A phenylalanine in a loop offers its aromatic ring to the binder at a site otherwise marked by lysines, methionines and polar side chains. It belongs to the target, a bacterial DNA-binding protein of the MmcQ/YjbR family, and the binder is a helical miniprotein of 66 residues. All structures and binding effects described here are computed, not measured, and may be mistaken.

Target sequence: MNINDLKNYCLNKKGVYIDFPFDDRTITFKIGSKMFALSDIKTGEEKNLKVNLKCNPELAMDLRNIYEGVIPGWHMNKKHWNSVFLNSDIPINEIFKMIDHSYELVFKSLKKSEKAKIEV

Starting binder: MELSKTALRLVKLFAKEMGVSEKDMKDAFYMFQDLIEKLIKEGDSDDDIEDYVRPAYYVWLEKKNQ

Backbone model:
Amino acid sequence: MNINDLKNYCLNKKGVYIDFPFDDRTITFKIGSKMFALSDIKTGEEKNLKVNLKCNPELAMDLRNIYEGVIPGWHMNKKHWNSVFLNSDIPINEIFKMIDHSYELVFKSLKKSEKAKIEV
Amino acid sequence: MELSKTALRLVKLFAKEMGVSEKDMKDAFYMFQDLIEKLIKEGDSDDDIEDYVRPAYYVWLEKKNQ
């Protein structure tokens, strides 16, 4: 799984857009005003390619125990964010579920006006 | 010039995590004052503001150390 695969999967979700709010290498995937996925587009080696995803805190701890490729969110709040390595011991369908979970958590947290814009 | 309540809370949190004085962390946080004030005006929660400021801080720190 490469950065283009990540971009394509995230952008196919309703209301998702790309932003670079921090620098020219940290790609963020946003809905409304909020980020649900962040990645470094200049990581160099595909084995080091990871995405930061929001996660329910109990599920986040469980995933870290199951997968070597799931660690506490690098440079993020470690209770609510995981870093997920895209080319690790994690099956690709489980990575997609983790992306879906992050999107759903962030979508639920949006203001009603932001949700309405996405659903129209 | 004064930092917001949200900024001061993050200063204390980050200073403890990084093992630096609150004074030194506060000095660094003036770089993020405009970002934090914008997010407050947009109605973002303290947790949402942290989600933006934390990666912004590490990017700033990485550039400073180059």
């Amino acid at each position: 799984m490469n950065i283009n695969d990540l971009k394509n999967y995230c952008l196919n979700k309703k209301g998702v857009y790309i932003d670079f709010p921090f620098d020219d290498r940290t790609i963020t995937f946003k809905i409304g005003s909020k980020m649900f996925a962040l990645s470094d587009i200049k990581t160099g080696e595909e084995k080091n390619l990871k995405v930061n995803l929001k996660c329910n805190p109990e599920l986040a701890m469980d995933l870290r125990n199951i997968y070597e490729g799931v660690i506490p969110g690098w440079h993020m709040n470690k209770k609510h964010w995981n870093s997920v390595f895209l080319n690790s011991d994690i099956p690709i369908n489980e990575i997609f579920k983790m992306i879906d979970h992050s999107y759903e958590l962030v979508f639920k947290s949006l203001k009603k006006s932001e949700k309405a814009k996405i659903e129209v | 010039m004064e930092l917001s309540k949200t900024a001061l809370r993050l200063v204390k949190l980050f200073a403890k995590e990084m093992g630096v004085s609150e004074k030194d962390m506060k000095d660094a946080f003036y770089m993020f004052q405009d970002l934090i004030e914008k997010l407050i005006k947009e109605g973002d929660s303290d947790d949402d503001i942290e989600d933006y400021v934390r990666p912004a801080y590490y990017v700033w720190l990485e550039k400073k150390n180059q």

At the start, the binder's third helix supplies most of the interface. Its Tyr52, Pro55, Ala56 and Val59 gather around that ring, target Phe22, while its Asp48 and Asp51 form salt bridges with target Lys34 and Lys54, respectively. Each round edits the template, meaning the best design so far, and is judged against it.

The first round, p.Met1Pro, leaves computed binding about level. Neither methionine nor proline at the binder's amino terminus keeps up any contact with the target, so the template stays as it is.

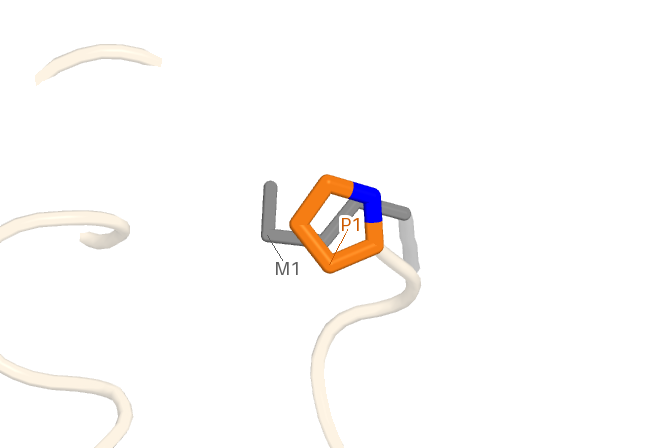
The p.Met1Pro edit, with the old side chain in gray and the new in orange; target residues, blue in close-ups, are too distant to be drawn here. Each close-up shows one of several predicted models, with close polar atoms joined by dashes; the text follows the consensus of the predictions, so the two can differ.

Next comes p.Tyr58Leu, in the third helix, which is inferior by the score. Leucine rests against target His75 as tyrosine does, but an aliphatic branch may match the flat imidazole less well than a ring. Elsewhere, binder Tyr52 loses its hydrogen bond to the backbone of target Ser33 and meets target Pro21, while binder Asp44 gains a hydrogen bond to that serine.

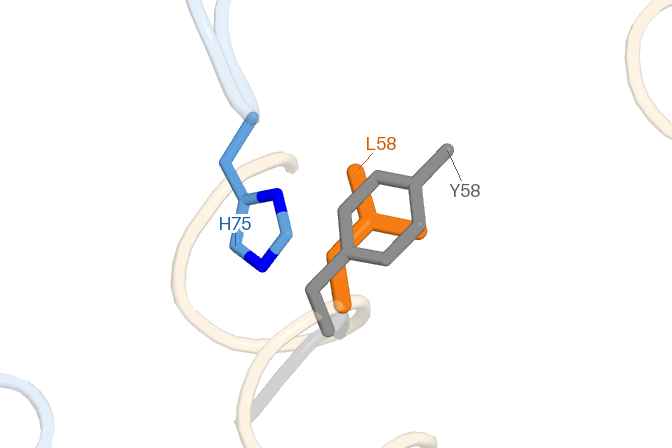
The p.Tyr58Leu edit beside target His75.

With p.Asp48Lys, in the same helix, computed binding goes up sharply, and the variant becomes the template. The lysine still lies against target Lys34 but forfeits the salt bridge, so local charge does not explain the gain. The benefit may come from a shift in seating: binder Phe32 and Leu35 now reach target Phe22, and binder Arg54 trades target His75 for Asn77. Binder Tyr52 gives up its hydrogen bond to target Lys30.

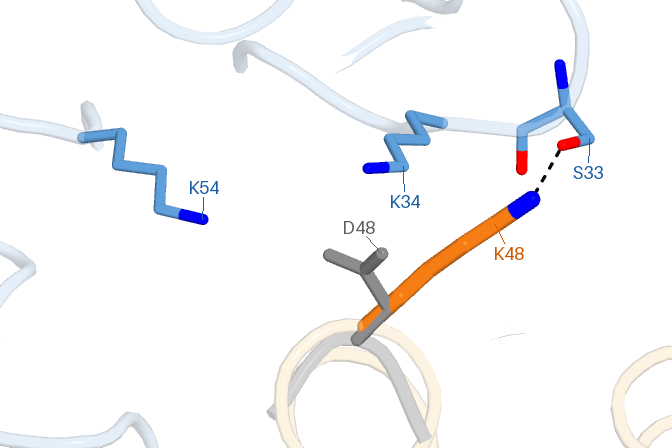
The p.Asp48Lys edit with target Ser33, Lys34 and Lys54.

The combination p.Met1Pro/p.Lys48Asp/p.Val59Thr greatly underperforms in silico. Aspartate restores the salt bridge to target Lys34, threonine occupies valine's place against target Phe22 and Asp23, and proline stays clear of the interface. Binder Phe32 and Leu35 withdraw from target Phe22, a plausible cost in buried hydrophobic surface, although this round cannot assign the loss to any one edit.

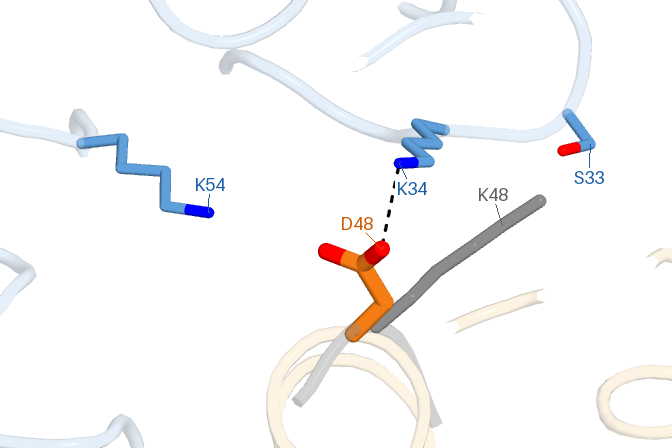
The p.Lys48Asp edit with target Ser33, Lys34 and Lys54.

In the fifth round, p.Asp44Asn/p.Glu50Leu/p.Tyr58Arg is strongly disfavored by the calculation. In the template, loop residue Asp44 grazes target Ser33 and Lys111, Glu50 hydrogen-bonds to target Asn77, and Tyr58 lies against target His75. The variant cannot be placed reliably, so its contacts are unknown. Removing two acids and adding a base may suit a lysine-rich site poorly, but the edits are not separated.

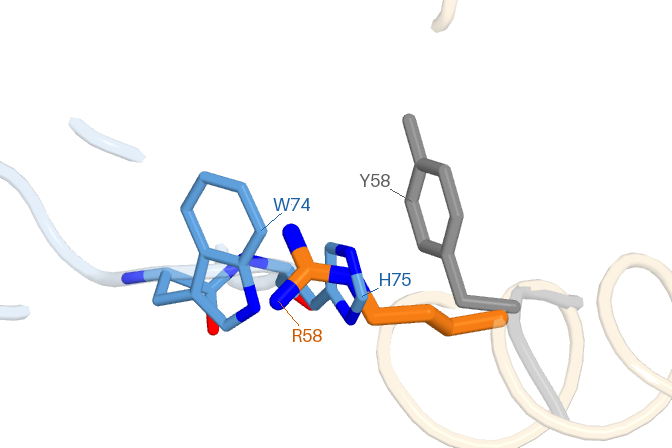
The p.Tyr58Arg edit near target Trp74 and His75, with the variant laid onto the template's pose.

For p.Met1Pro/p.Leu13Lys/p.Gly43Leu the predicted effect is positive, and all three edits pass into the template. Position 1 and first-helix position 13 have no lasting target contact before or after. In the loop preceding the third helix, Gly43 skims target Lys111, whereas Leu43 brushes target Ser33 and Lys34. New polar links appear nearby: binder Glu42 hydrogen-bonds to target Ser33, binder Lys48 bonds to the backbone of target Ser109, and binder Asp51 forms a salt bridge with target Lys34. Replacing a flexible glycine may settle the loop, though the credit belongs to the set.

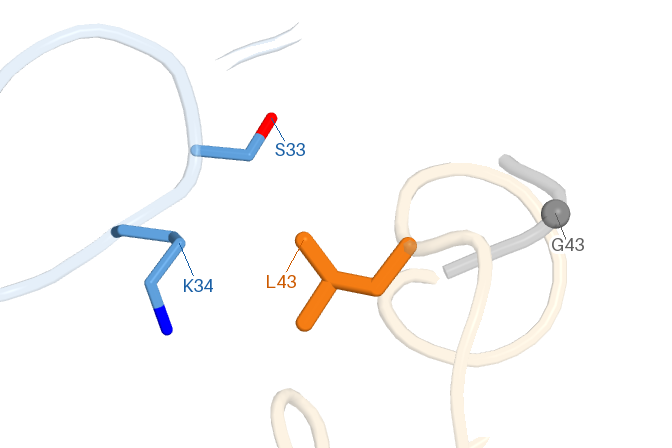
The p.Gly43Leu edit near target Ser33 and Lys34, with the old binder laid onto the new pose.

In the second helix, p.Phe32Trp sends computed binding steeply down. Tryptophan keeps the contact with target Phe22, but binder Leu35 parts from target Pro21 and binder Val59 from target Asp23. The larger indole probably wedges apart surfaces that fit around a phenyl ring.

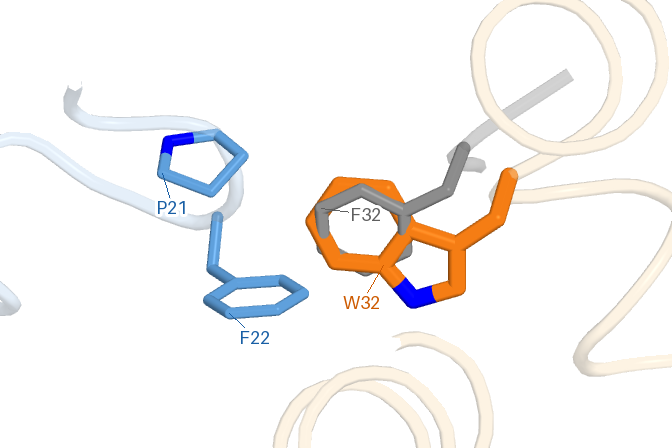
The p.Phe32Trp edit beside target Pro21 and Phe22.

The first-helix edit p.Glu17Lys is essentially neutral by the score and is not retained. Glutamate has no persistent partner on the target, and lysine only just reaches target Asn77. The position seems too peripheral for a charge reversal to matter.

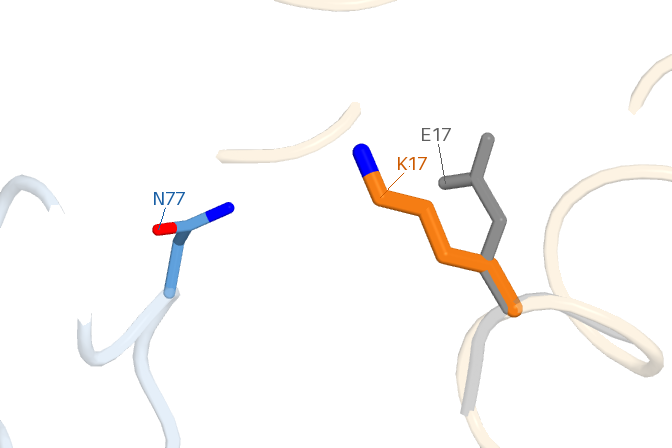
The p.Glu17Lys edit near target Asn77.

Tried alone, p.Val59Thr proves far inferior by the score. The template's valine, late in the third helix, sits against target Asp23; threonine touches both that residue and target Phe22. The side chains are similar in shape, so the penalty may arise from partly burying a hydroxyl in place of a methyl group, with no hydrogen bond in return. This edit may therefore have contributed to the fourth round's loss.

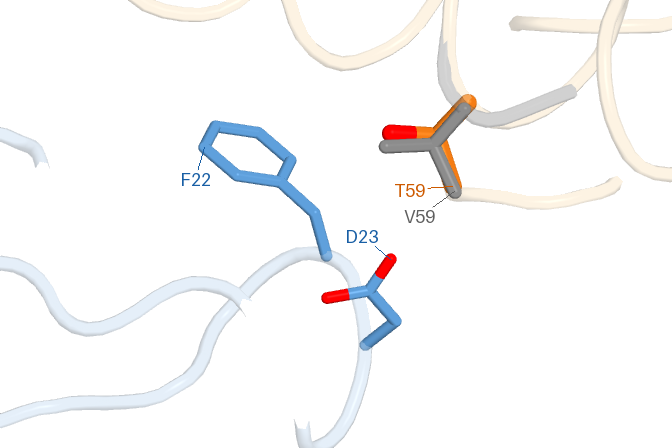
The p.Val59Thr edit beside target Phe22 and Asp23.

The predicted effect of p.Asp51Phe is strongly negative. From the third helix, the aspartate forms salt bridges with target Lys34 and Lys54, and both hydrogen-bonds to and rests against target Trp81. A phenyl ring can supply neither the charge nor the hydrogen bond, and no dependable binding geometry emerges for the variant. The carboxylate appears to be an anchor.

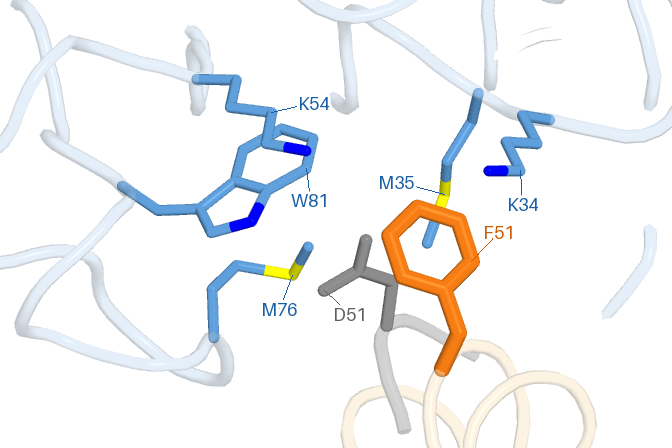
The p.Asp51Phe edit among target Lys34, Met35, Lys54, Met76 and Trp81.

Back in the loop, p.Leu43Phe underperforms in silico by a wide margin. Phenylalanine presses more fully on target Ser33 and Lys34 than leucine does. However, binder Glu42, Lys48 and Asp51 lose their polar links to target Ser33, Ser109 and Lys34, respectively. The ring seems to win its own contact at its neighbors' expense.

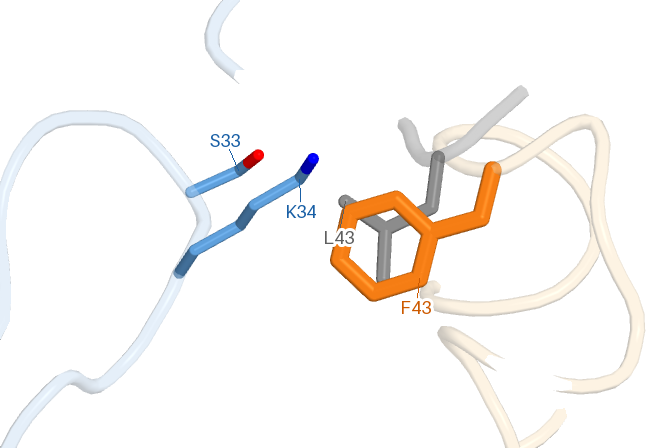
The p.Leu43Phe edit beside target Ser33 and Lys34.

The twelfth round brings p.Lys48Glu/p.Tyr58Gln/p.Val59His to the third helix, and the calculation disfavors it. Each new side chain keeps its predecessor's neighbor and adds a polar bond: Glu48 forms a salt bridge with target Lys34, Gln58 a hydrogen bond with target His75, and His59 another with target Asp23. Binder Asp44 also pairs with target Lys111. Lost are the bond to the backbone of target Ser109 and the bridge from binder Asp51 to target Lys34. The new bonds may not repay the cost of stripping water from polar groups, though no single edit can be blamed.

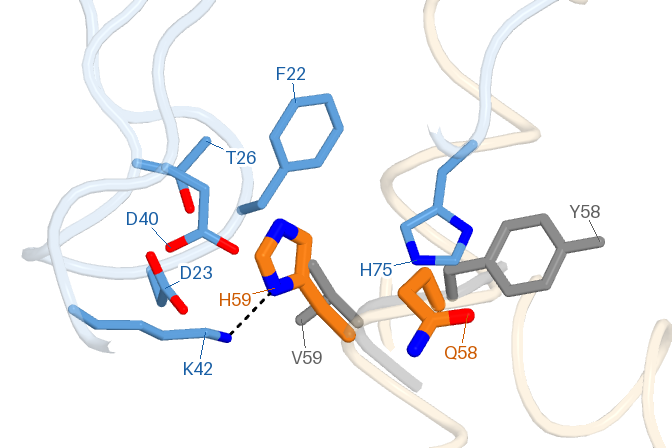
The p.Tyr58Gln/p.Val59His edits with nearby target residues, including Phe22, Asp23 and His75.

Computed binding goes down a long way with p.Tyr58Glu. Glutamate remains against target His75, while binder Asp51 loses its bridge to target Lys34. As with leucine, merely reaching the histidine seems insufficient, which suggests that tyrosine's broad aromatic face is what counts.

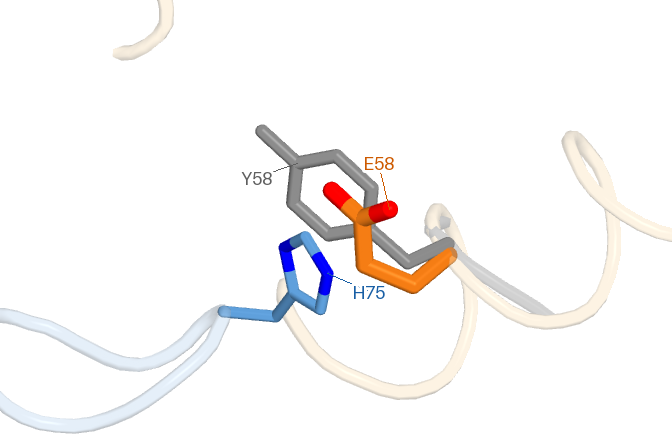
The p.Tyr58Glu edit beside target His75.

The edit p.Val59Asn is heavily disfavored by the calculation. It puts a polar amide where valine meets target Asp23, and the modelled complex is too uncertain for contacts to be read. The result agrees with the threonine variant in suggesting a need for nonpolar surface here.

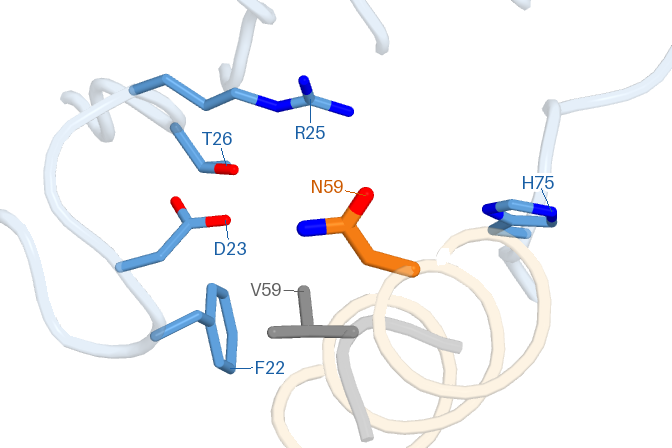
The p.Val59Asn edit, laid onto the template's pose, near target Phe22, Asp23, Arg25, Thr26 and His75.

At the same position, p.Val59Ala has a large negative predicted effect. Alanine makes only glancing contact with target Phe22 and Asp23. Binder Tyr52 gains a hydrogen bond to the backbone of target Met35, but binder Asp51 loses its bridge to target Lys34. Since alanine is nonpolar and well suited to helices, the likely shortfall is bulk.

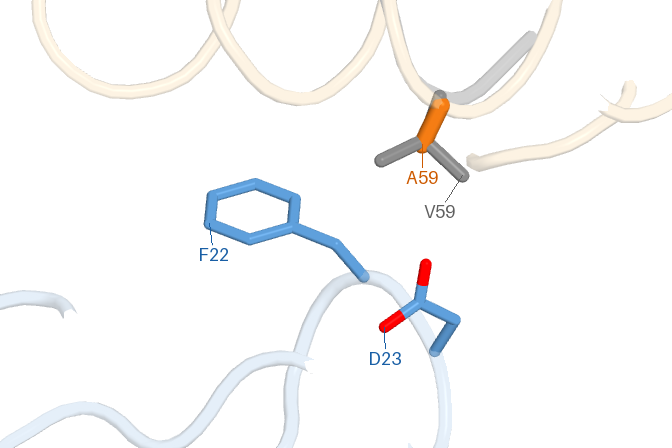
The p.Val59Ala edit beside target Phe22 and Asp23.

Applied on its own, p.Lys48Asp outperforms the template in silico and is adopted. Aspartate exchanges lysine's hydrogen bond to the backbone of target Ser109 for a salt bridge with target Lys34, which binder Asp51 releases. Binder Asp44 gains a bridge to target Lys111. Unlike in the fourth round, binder Phe32 and Leu35 stay on target Phe22. The opposite edit is strongly favored in the third round, so the preference depends on background: perhaps the sixth round's edits hold the hydrophobic contacts in place, letting the acid pair with its neighbor at little cost.

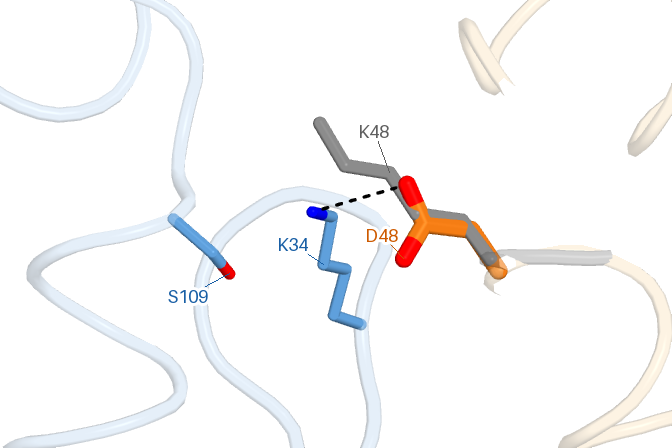
The p.Lys48Asp edit with target Lys34 and Ser109.

This variant is the best design overall, far superior to the start by the score, and its interface is predicted with confidence. With position 48 back at aspartate, its net change is p.Met1Pro/p.Leu13Lys/p.Gly43Leu.

Final binder: PELSKTALRLVKKFAKEMGVSEKDMKDAFYMFQDLIEKLIKELDSDDDIEDYVRPAYYVWLEKKNQ

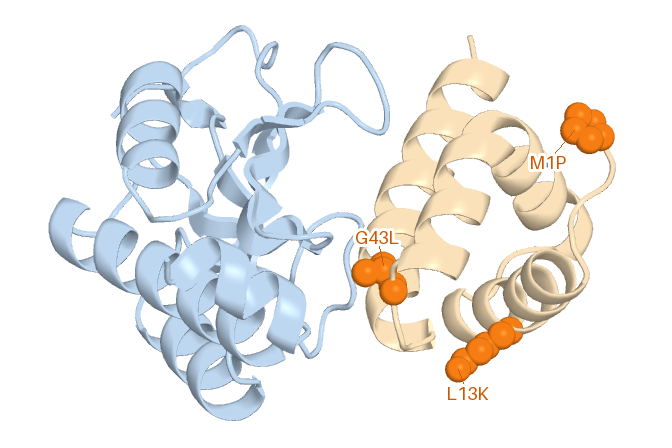
The whole final complex, with the target in pale blue, the binder in pale orange and side chains that differ from the start as orange spheres.

Against this target, the predictions favor a close hydrophobic fit around target Phe22, supplied by binder Phe32, Leu35, Tyr52, Pro55 and Ala56. Of these, only position 32 is tested, and there phenylalanine is preferred to tryptophan. Alongside, they favor aromatic Tyr58 against target His75 and the branched, nonpolar Val59 against target Asp23.

On the charged side of the site, they favor a carboxylate at binder position 51, facing target Lys54 and Trp81. Binder Asp44 and Asp48 meet target Lys111 and Lys34, and binder Glu42 and Glu50 hydrogen-bond to target Ser33 and Asn77, although the preferred charge at position 48 depends on the rest of the binder. They weigh against enlarging Phe32 or Leu43, replacing Asp51 with a hydrophobic ring, removing the ring at position 58, and making position 59 smaller or polar, even when the replacement appears to add a contact.